The target is a bacterial HTH marR-type domain-containing protein.

Target sequence: MPVLAFHDLDRSIRKADPVKSRTSGTAWRHANIGRLLNNAVRRFEGRVLELMSERGHDETRIAHISLTRNLDVEGTRLTELARRASMSKQAMGELVDQCAARGLVDRIADPTDRRARIVMFTPRGRKWLDAFRDAVDIAEREMRAELGKATMDAILKGLAVYGTEFDTLDDPK

Starting minibinder sequence: MEEISEDEFEMLFQELKYWVRAKERGEGLDEDALDELFEKFPSEEVFLRVLHKVKEELGISDEIFEYFKSKYEEYDRRRRRS

Backbone model:
Amino acid sequence: MPVLAFHDLDRSIRKADPVKSRTSGTAWRHANIGRLLNNAVRRFEGRVLELMSERGHDETRIAHISLTRNLDVEGTRLTELARRASMSKQAMGELVDQCAARGLVDRIADPTDRRARIVMFTPRGRKWLDAFRDAVDIAEREMRAELGKATMDAILKGLAVYGTEFDTLDDPK
Amino acid sequence: MEEISEDEFEMLFQELKYWVRAKERGEGLDEDALDELFEKFPSEEVFLRVLHKVKEELGISDEIFEYFKSKYEEYDRRRRRS
């Protein structure tokens, strides 16, 4: 809602600054960096899903990307996978079951604790991951062409620095 | 001999490789979970083929190779007695 109690898109600006957005009780909701990042991810992932469909992976869902984004190629303990994804173990287990039903991953016994599980890509899941890599490459090139090289490079650099705390994959860089 | 698909072989290879890496790190392996792993192999021949592939890829020591080989042989003996 662009106008709180008033429902008017064009709001008056505070007297000290003629910029109209300063008197808007709701303007910040549209332009804050969190919303902009979320919108960009939504568009990017939507494009990746289209490309995956074109490559014969119609079954791919956003939830599948959330799991596989956090899963090491060599396998990841279920509890660590859940931690990386900021999900409960139960919720991640359900997501793993969905991906396993589609043949993308499997659970194996944890070598050090028979009550725990490792999540691992199947051979079909590795083929899916290859297609996903190709789709990501295409979507990134499209984004670069739209934004221009300098802008894209600045975004990549800035986000890599800002998001460093969540660089949790054990896969080689 | 028993045949397995390329995909089955690859999955066994990835799973055994995970176990071998845990052993290399000095982690205490769960003996009950070992039996669960070994049960997936249709024969000693397939197990050894997979274990040799793991040795080739990771370059594991003879000690680690013999550890898994001997544990499989113990498992196989127990299974055959029943």

All structures and outcomes here are computed, so each verdict comes from a prediction of the interface and not from an experiment.

The first design applies p.Glu15Asp/p.Leu29Ile/p.Asp30Glu to the binder, and the result is a large predicted loss. Originally, Glu15 rests against target Ile108, Leu29 against target Pro111, and Asp30 hydrogen-bonds to the target backbone at Pro111 and Arg114. The mutations look conservative, yet the variant cannot be placed reliably, so its contacts cannot identify a culprit. The starting binder remains the incumbent.

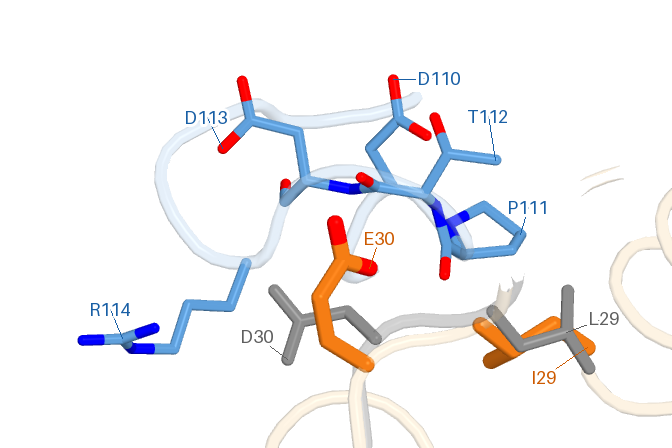
Mutations p.Leu29Ile/p.Asp30Glu overlaid on the earlier pose near target Asp110 to Arg114, with old side chains gray, new ones orange and target residues blue. In every panel, a dashed line is a polar contact in that particular model; the discussion ignores those that don't recur across predictions.

With p.Tyr18Asn/p.Glu27Asp, predicted binding is reduced. Tyr18, on the binder's first helix, fits against target Gly75, Pro111, Ile118 and Met120, whereas the smaller asparagine only grazes the surface. Binder loop position 27 keeps its contact with target Thr112, which makes the missing ring the likelier cause.

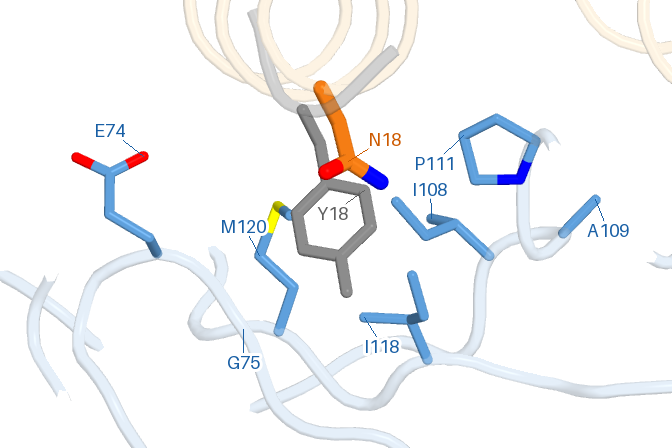
Mutation p.Tyr18Asn among target Gly75, Ile108, Pro111, Ile118 and Met120.

The single mutation p.Trp19Arg is predicted to destabilize the complex. Like tryptophan, arginine at this first-helix position lies against target Pro111, and it adds a hydrogen bond to the backbone of target Ala109. Meanwhile, binder Ala22 loses target Pro111, and binder Asp30 loses its hydrogen bond to target Arg114. The new bond apparently cannot replace an aromatic face against proline.

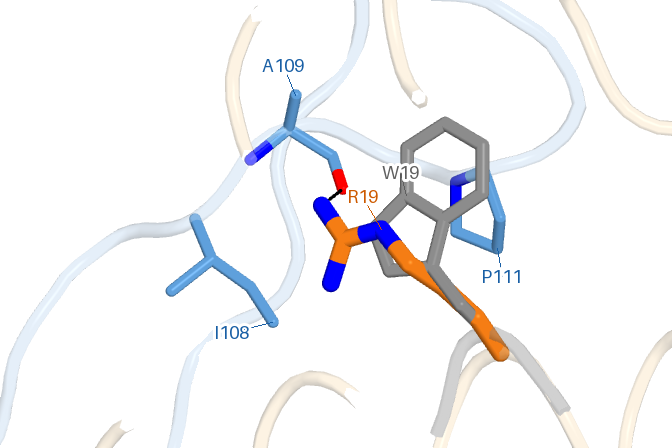
Mutation p.Trp19Arg beside target Ile108, Ala109 and Pro111.

The design carrying p.Asp7His/p.Ala33Tyr is expected to be a much weaker binder. In the incumbent, Asp7 on the first helix touches target Pro123, and Ala33 on the second touches target Arg114. Tyrosine may be too bulky for alanine's place, but no trustworthy arrangement of the complex emerges, and either mutation could be responsible.

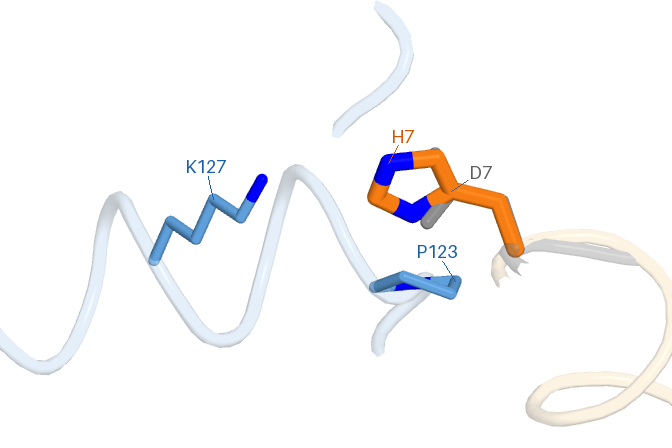
Mutation p.Asp7His overlaid on the earlier pose, near target Pro123 and Lys127.

Next, p.Glu10Ala/p.Glu36Gln/p.Lys40Asn gives a predicted loss. On the binder's second helix, position 36 trades its salt bridge with target Arg117 for hydrogen bonds to that residue and the backbone of target Arg114. Binder position 10 nearly lets go of target Pro123, and position 40 loses a faint contact with target Ile108. The missing charge pair is a plausible cost, though it is not tested alone.

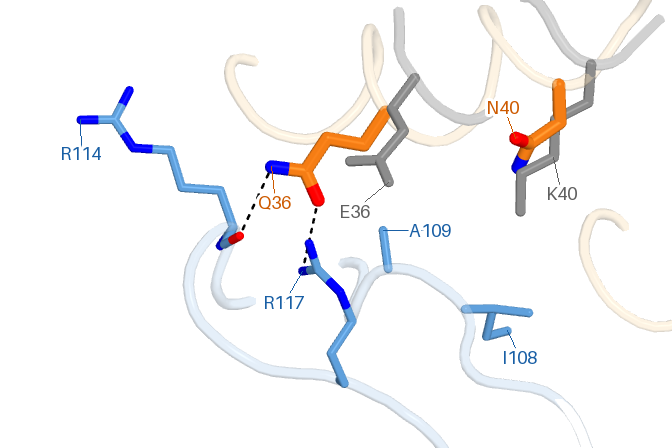
Mutations p.Glu36Gln/p.Lys40Asn with target Ile108, Ala109, Arg114 and Arg117.

Combining p.Gln14Trp/p.Ile60Ala improves predicted binding. Gln14, on the binder's first helix, hydrogen-bonds to target Arg126. Tryptophan gives up that bond but stays against the arginine and spreads onto target Val73 and Glu74. Binder loop position 60 has no lasting target contact before or after, so the broad ring is the more likely source of the gain. Both mutations enter the new incumbent.

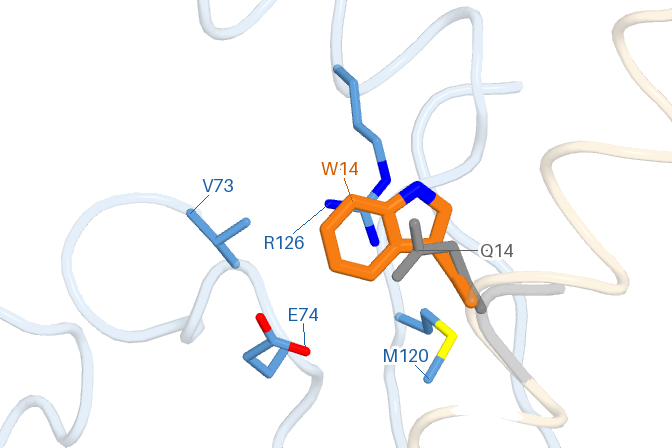
Mutation p.Gln14Trp near target Val73, Glu74, Met120 and Arg126.

On that background, p.Lys17Arg is predicted to destabilize the complex severely. Lys17, on the binder's first helix, forms a salt bridge with target Glu74. Arginine pairs with target Glu94 instead, and the binder docks differently. Keeping a charge evidently does not guarantee keeping its partner.

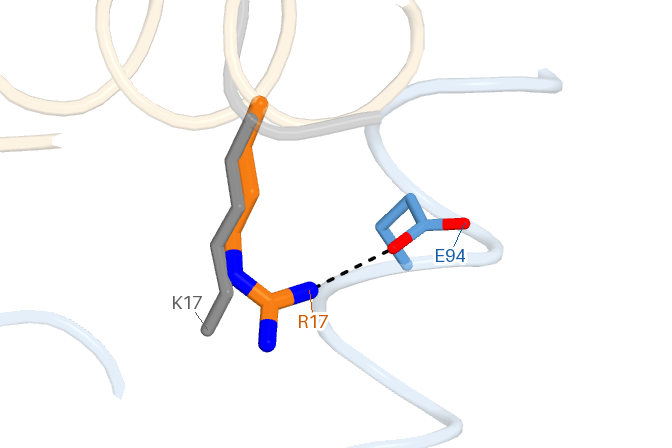
Mutation p.Lys17Arg and target Glu94, with the old binder overlaid on the new pose.

After p.Ala22Gly/p.Leu29His/p.Asp30Glu, predicted binding is essentially unchanged. Glycine drops the contact that binder Ala22 makes with target Pro111, while histidine settles more closely onto that proline than leucine does, perhaps compensating. Binder Glu30 preserves aspartate's hydrogen bonds to the target backbone, so this mutation, also present in the first design, can be tolerated. The incumbent stays.

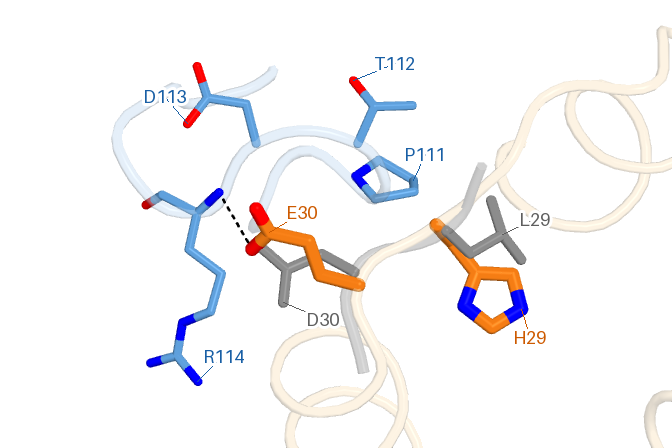
Mutations p.Leu29His/p.Asp30Glu along target Pro111, Thr112, Asp113 and Arg114.

A design with p.Tyr18Phe/p.Leu29Ala/p.Asp30Asn is expected to be a weaker binder. Phenylalanine keeps tyrosine's packing partners, and binder position 29 only brushes target Pro111 either way. Binder Asn30 retains the backbone bond to target Pro111 but loses the hydrogen bond to target Arg114 and the contact with target Thr112. That points toward position 30, without ruling out a role for the tyrosine hydroxyl.

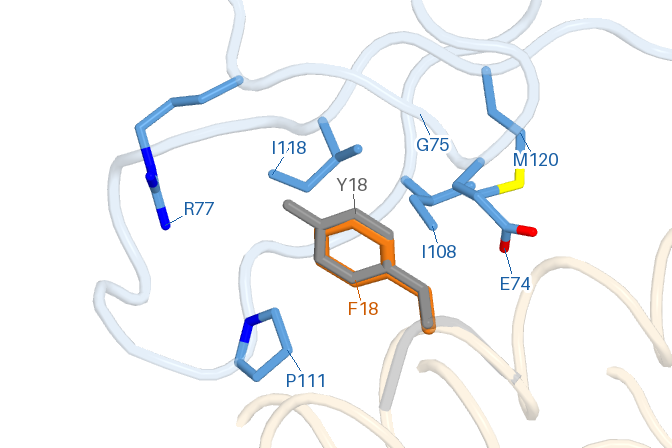
Mutation p.Tyr18Phe among target Glu74, Gly75, Pro111, Ile118 and Met120.

The pair p.Met11Tyr/p.Trp14Tyr brings a predicted loss. On the binder's first helix, Tyr11 gains a hydrogen bond to target Asp106 but lacks methionine's contact with target Met120, and Tyr14 no longer reaches target Val73. New salt bridges form elsewhere, yet the polar additions seem not to repay the lost hydrophobic packing.

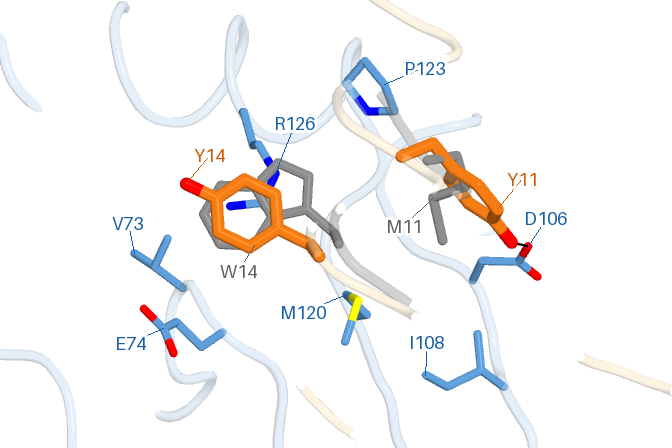
Mutations p.Met11Tyr/p.Trp14Tyr with target Val73, Asp106, Met120, Pro123 and Arg126.

Together, p.Glu15Gln/p.Gly28Lys/p.Asp32Gly are predicted to stabilize the complex. Glutamine keeps glutamate's contact with target Ile108, and binder loop position 28 still only skims target Pro111 and Thr112. Glycine actually removes the salt bridge between binder Asp32 and target Arg114. A neutral side chain may be more comfortable beside the hydrophobic isoleucine, but the contacts offer no clear explanation. All three mutations are carried forward.

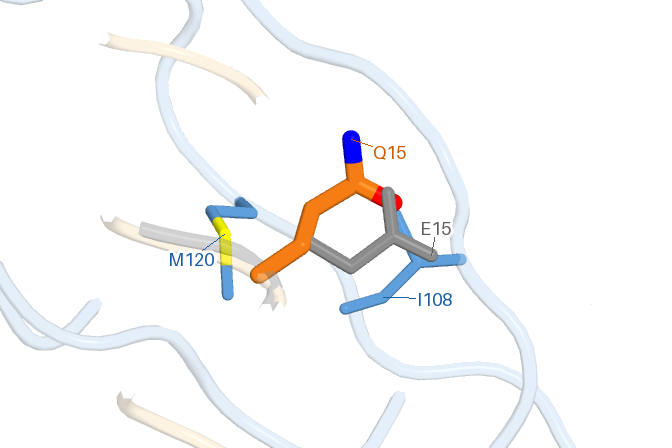
Mutation p.Glu15Gln beside target Ile108 and Met120.

Introducing p.Asp30Phe reduces predicted binding. The binder loop keeps its backbone bond to target Pro111 and sheds a negative charge close to target Asp113. However, it loses the hydrogen bond to the backbone of target Arg114, along with packing against target Thr112 and Asp113. The acid's fit to this polar loop appears to outweigh any repulsion.

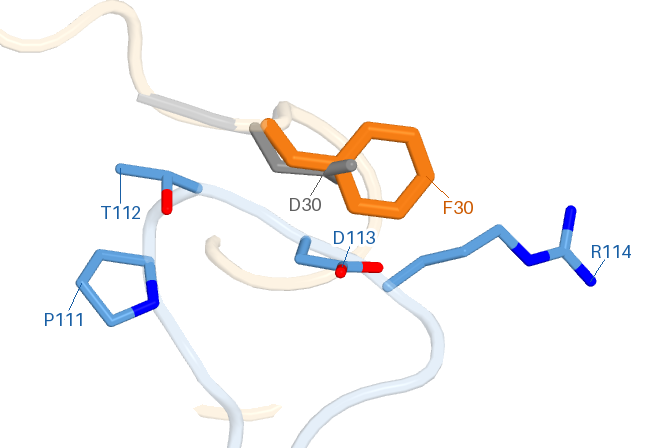
Mutation p.Asp30Phe along target Pro111, Thr112, Asp113 and Arg114.

The mutations p.Gly32Leu/p.Ala33Ser leave predicted binding about the same. On the binder's second helix, leucine picks up packing against target Arg114, while serine exchanges alanine's contact with that arginine for a hydrogen bond to the backbone of target Asp110. Binder Asp30 also loses some packing. The trades seem to cancel, and neither mutation is kept.

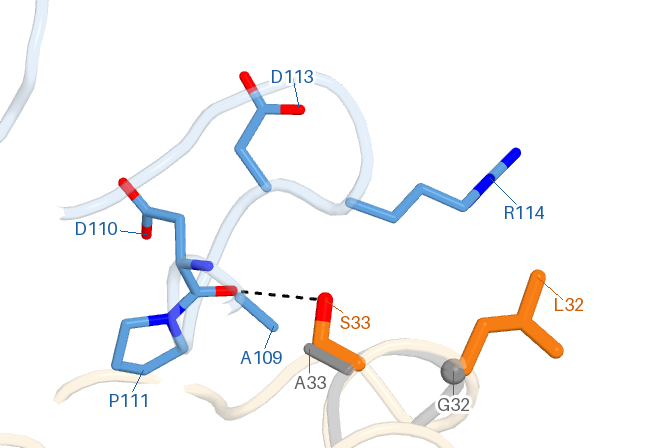
Mutations p.Gly32Leu/p.Ala33Ser near target Asp110, Pro111, Asp113 and Arg114.

On its own, p.Trp19Tyr yields a predicted gain. Tryptophan lies against target Ala109 and Pro111. Tyrosine keeps the proline contact, reaches target Ile108 and hydrogen-bonds to the backbone of target Ala109, although binder Met11 and Tyr18 lose touch with target Met120. Arginine bonds to the same backbone in an earlier design, so the advantage probably lies in combining that bond with an aromatic ring. This design becomes the incumbent.

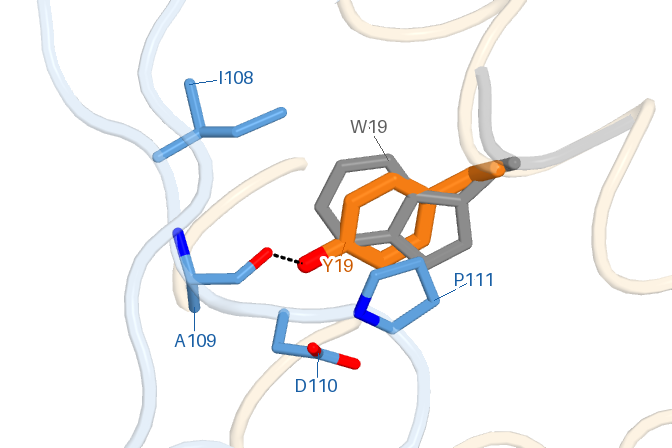
Mutation p.Trp19Tyr beside target Ile108, Ala109, Asp110 and Pro111.

With p.Met11Tyr/p.Tyr19Leu/p.Glu36Tyr, predicted binding is sharply reduced. Binder Leu19 still touches target Pro111 but loses target Ile108 and the bond to target Ala109. Binder Tyr36 abandons the salt bridge with target Arg117 and finds no stable replacement. Binder Tyr11 adds contacts with target Asp106 and Met120, so the other two mutations look more costly, though their effects cannot be separated.

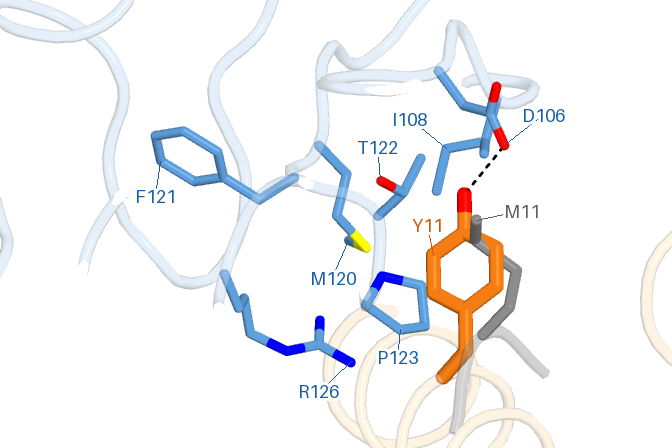
Mutation p.Met11Tyr among target Asp106, Met120, Thr122 and Pro123.

The best design overall carries p.Gln14Trp/p.Glu15Gln/p.Trp19Tyr/p.Gly28Lys/p.Asp32Gly/p.Ile60Ala. It has a confidently modelled interface and is expected to be a much stronger binder than the starting design.

Final sequence: MEEISEDEFEMLFWQLKYYVRAKERGEKLDEGALDELFEKFPSEEVFLRVLHKVKEELGASDEIFEYFKSKYEEYDRRRRRS

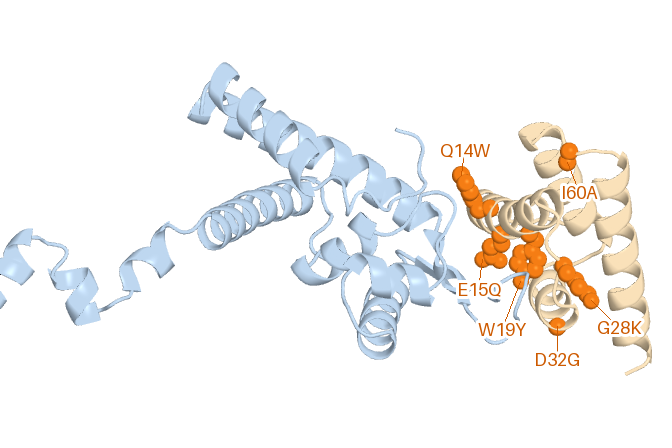
The whole final complex, with the target pale blue, the binder pale orange and side chains that differ from the start as orange spheres.

Against this target, the predictions favor a binder whose first helix presents aromatic side chains. Tryptophan suits position 14, spanning target Val73, Glu74 and Arg126. Tyrosine suits position 18, against target Gly75, Pro111 and Ile118, and also position 19, where it both packs and hydrogen-bonds to the target backbone. Of the gains, only the one from binder Tyr19 is isolated by a single mutation.

Around those rings, the favored binder pairs Lys17 and Arg21 with target Glu74, and Glu36 with target Arg117. An acidic residue at binder position 30 holds the target loop from Pro111 to Arg114. Binder position 32 seems more forgiving, and its salt bridge is dispensable.

The predictions argue against nonaromatic residues at binder position 19, arginine at 17 and phenylalanine at 30. Less directly, since these changes come only in combinations, they discourage shrinking Trp14 or Tyr18, placing tyrosine at 11 and removing the charge at 36. An extra hydrogen bond looks most useful when the packing around it survives.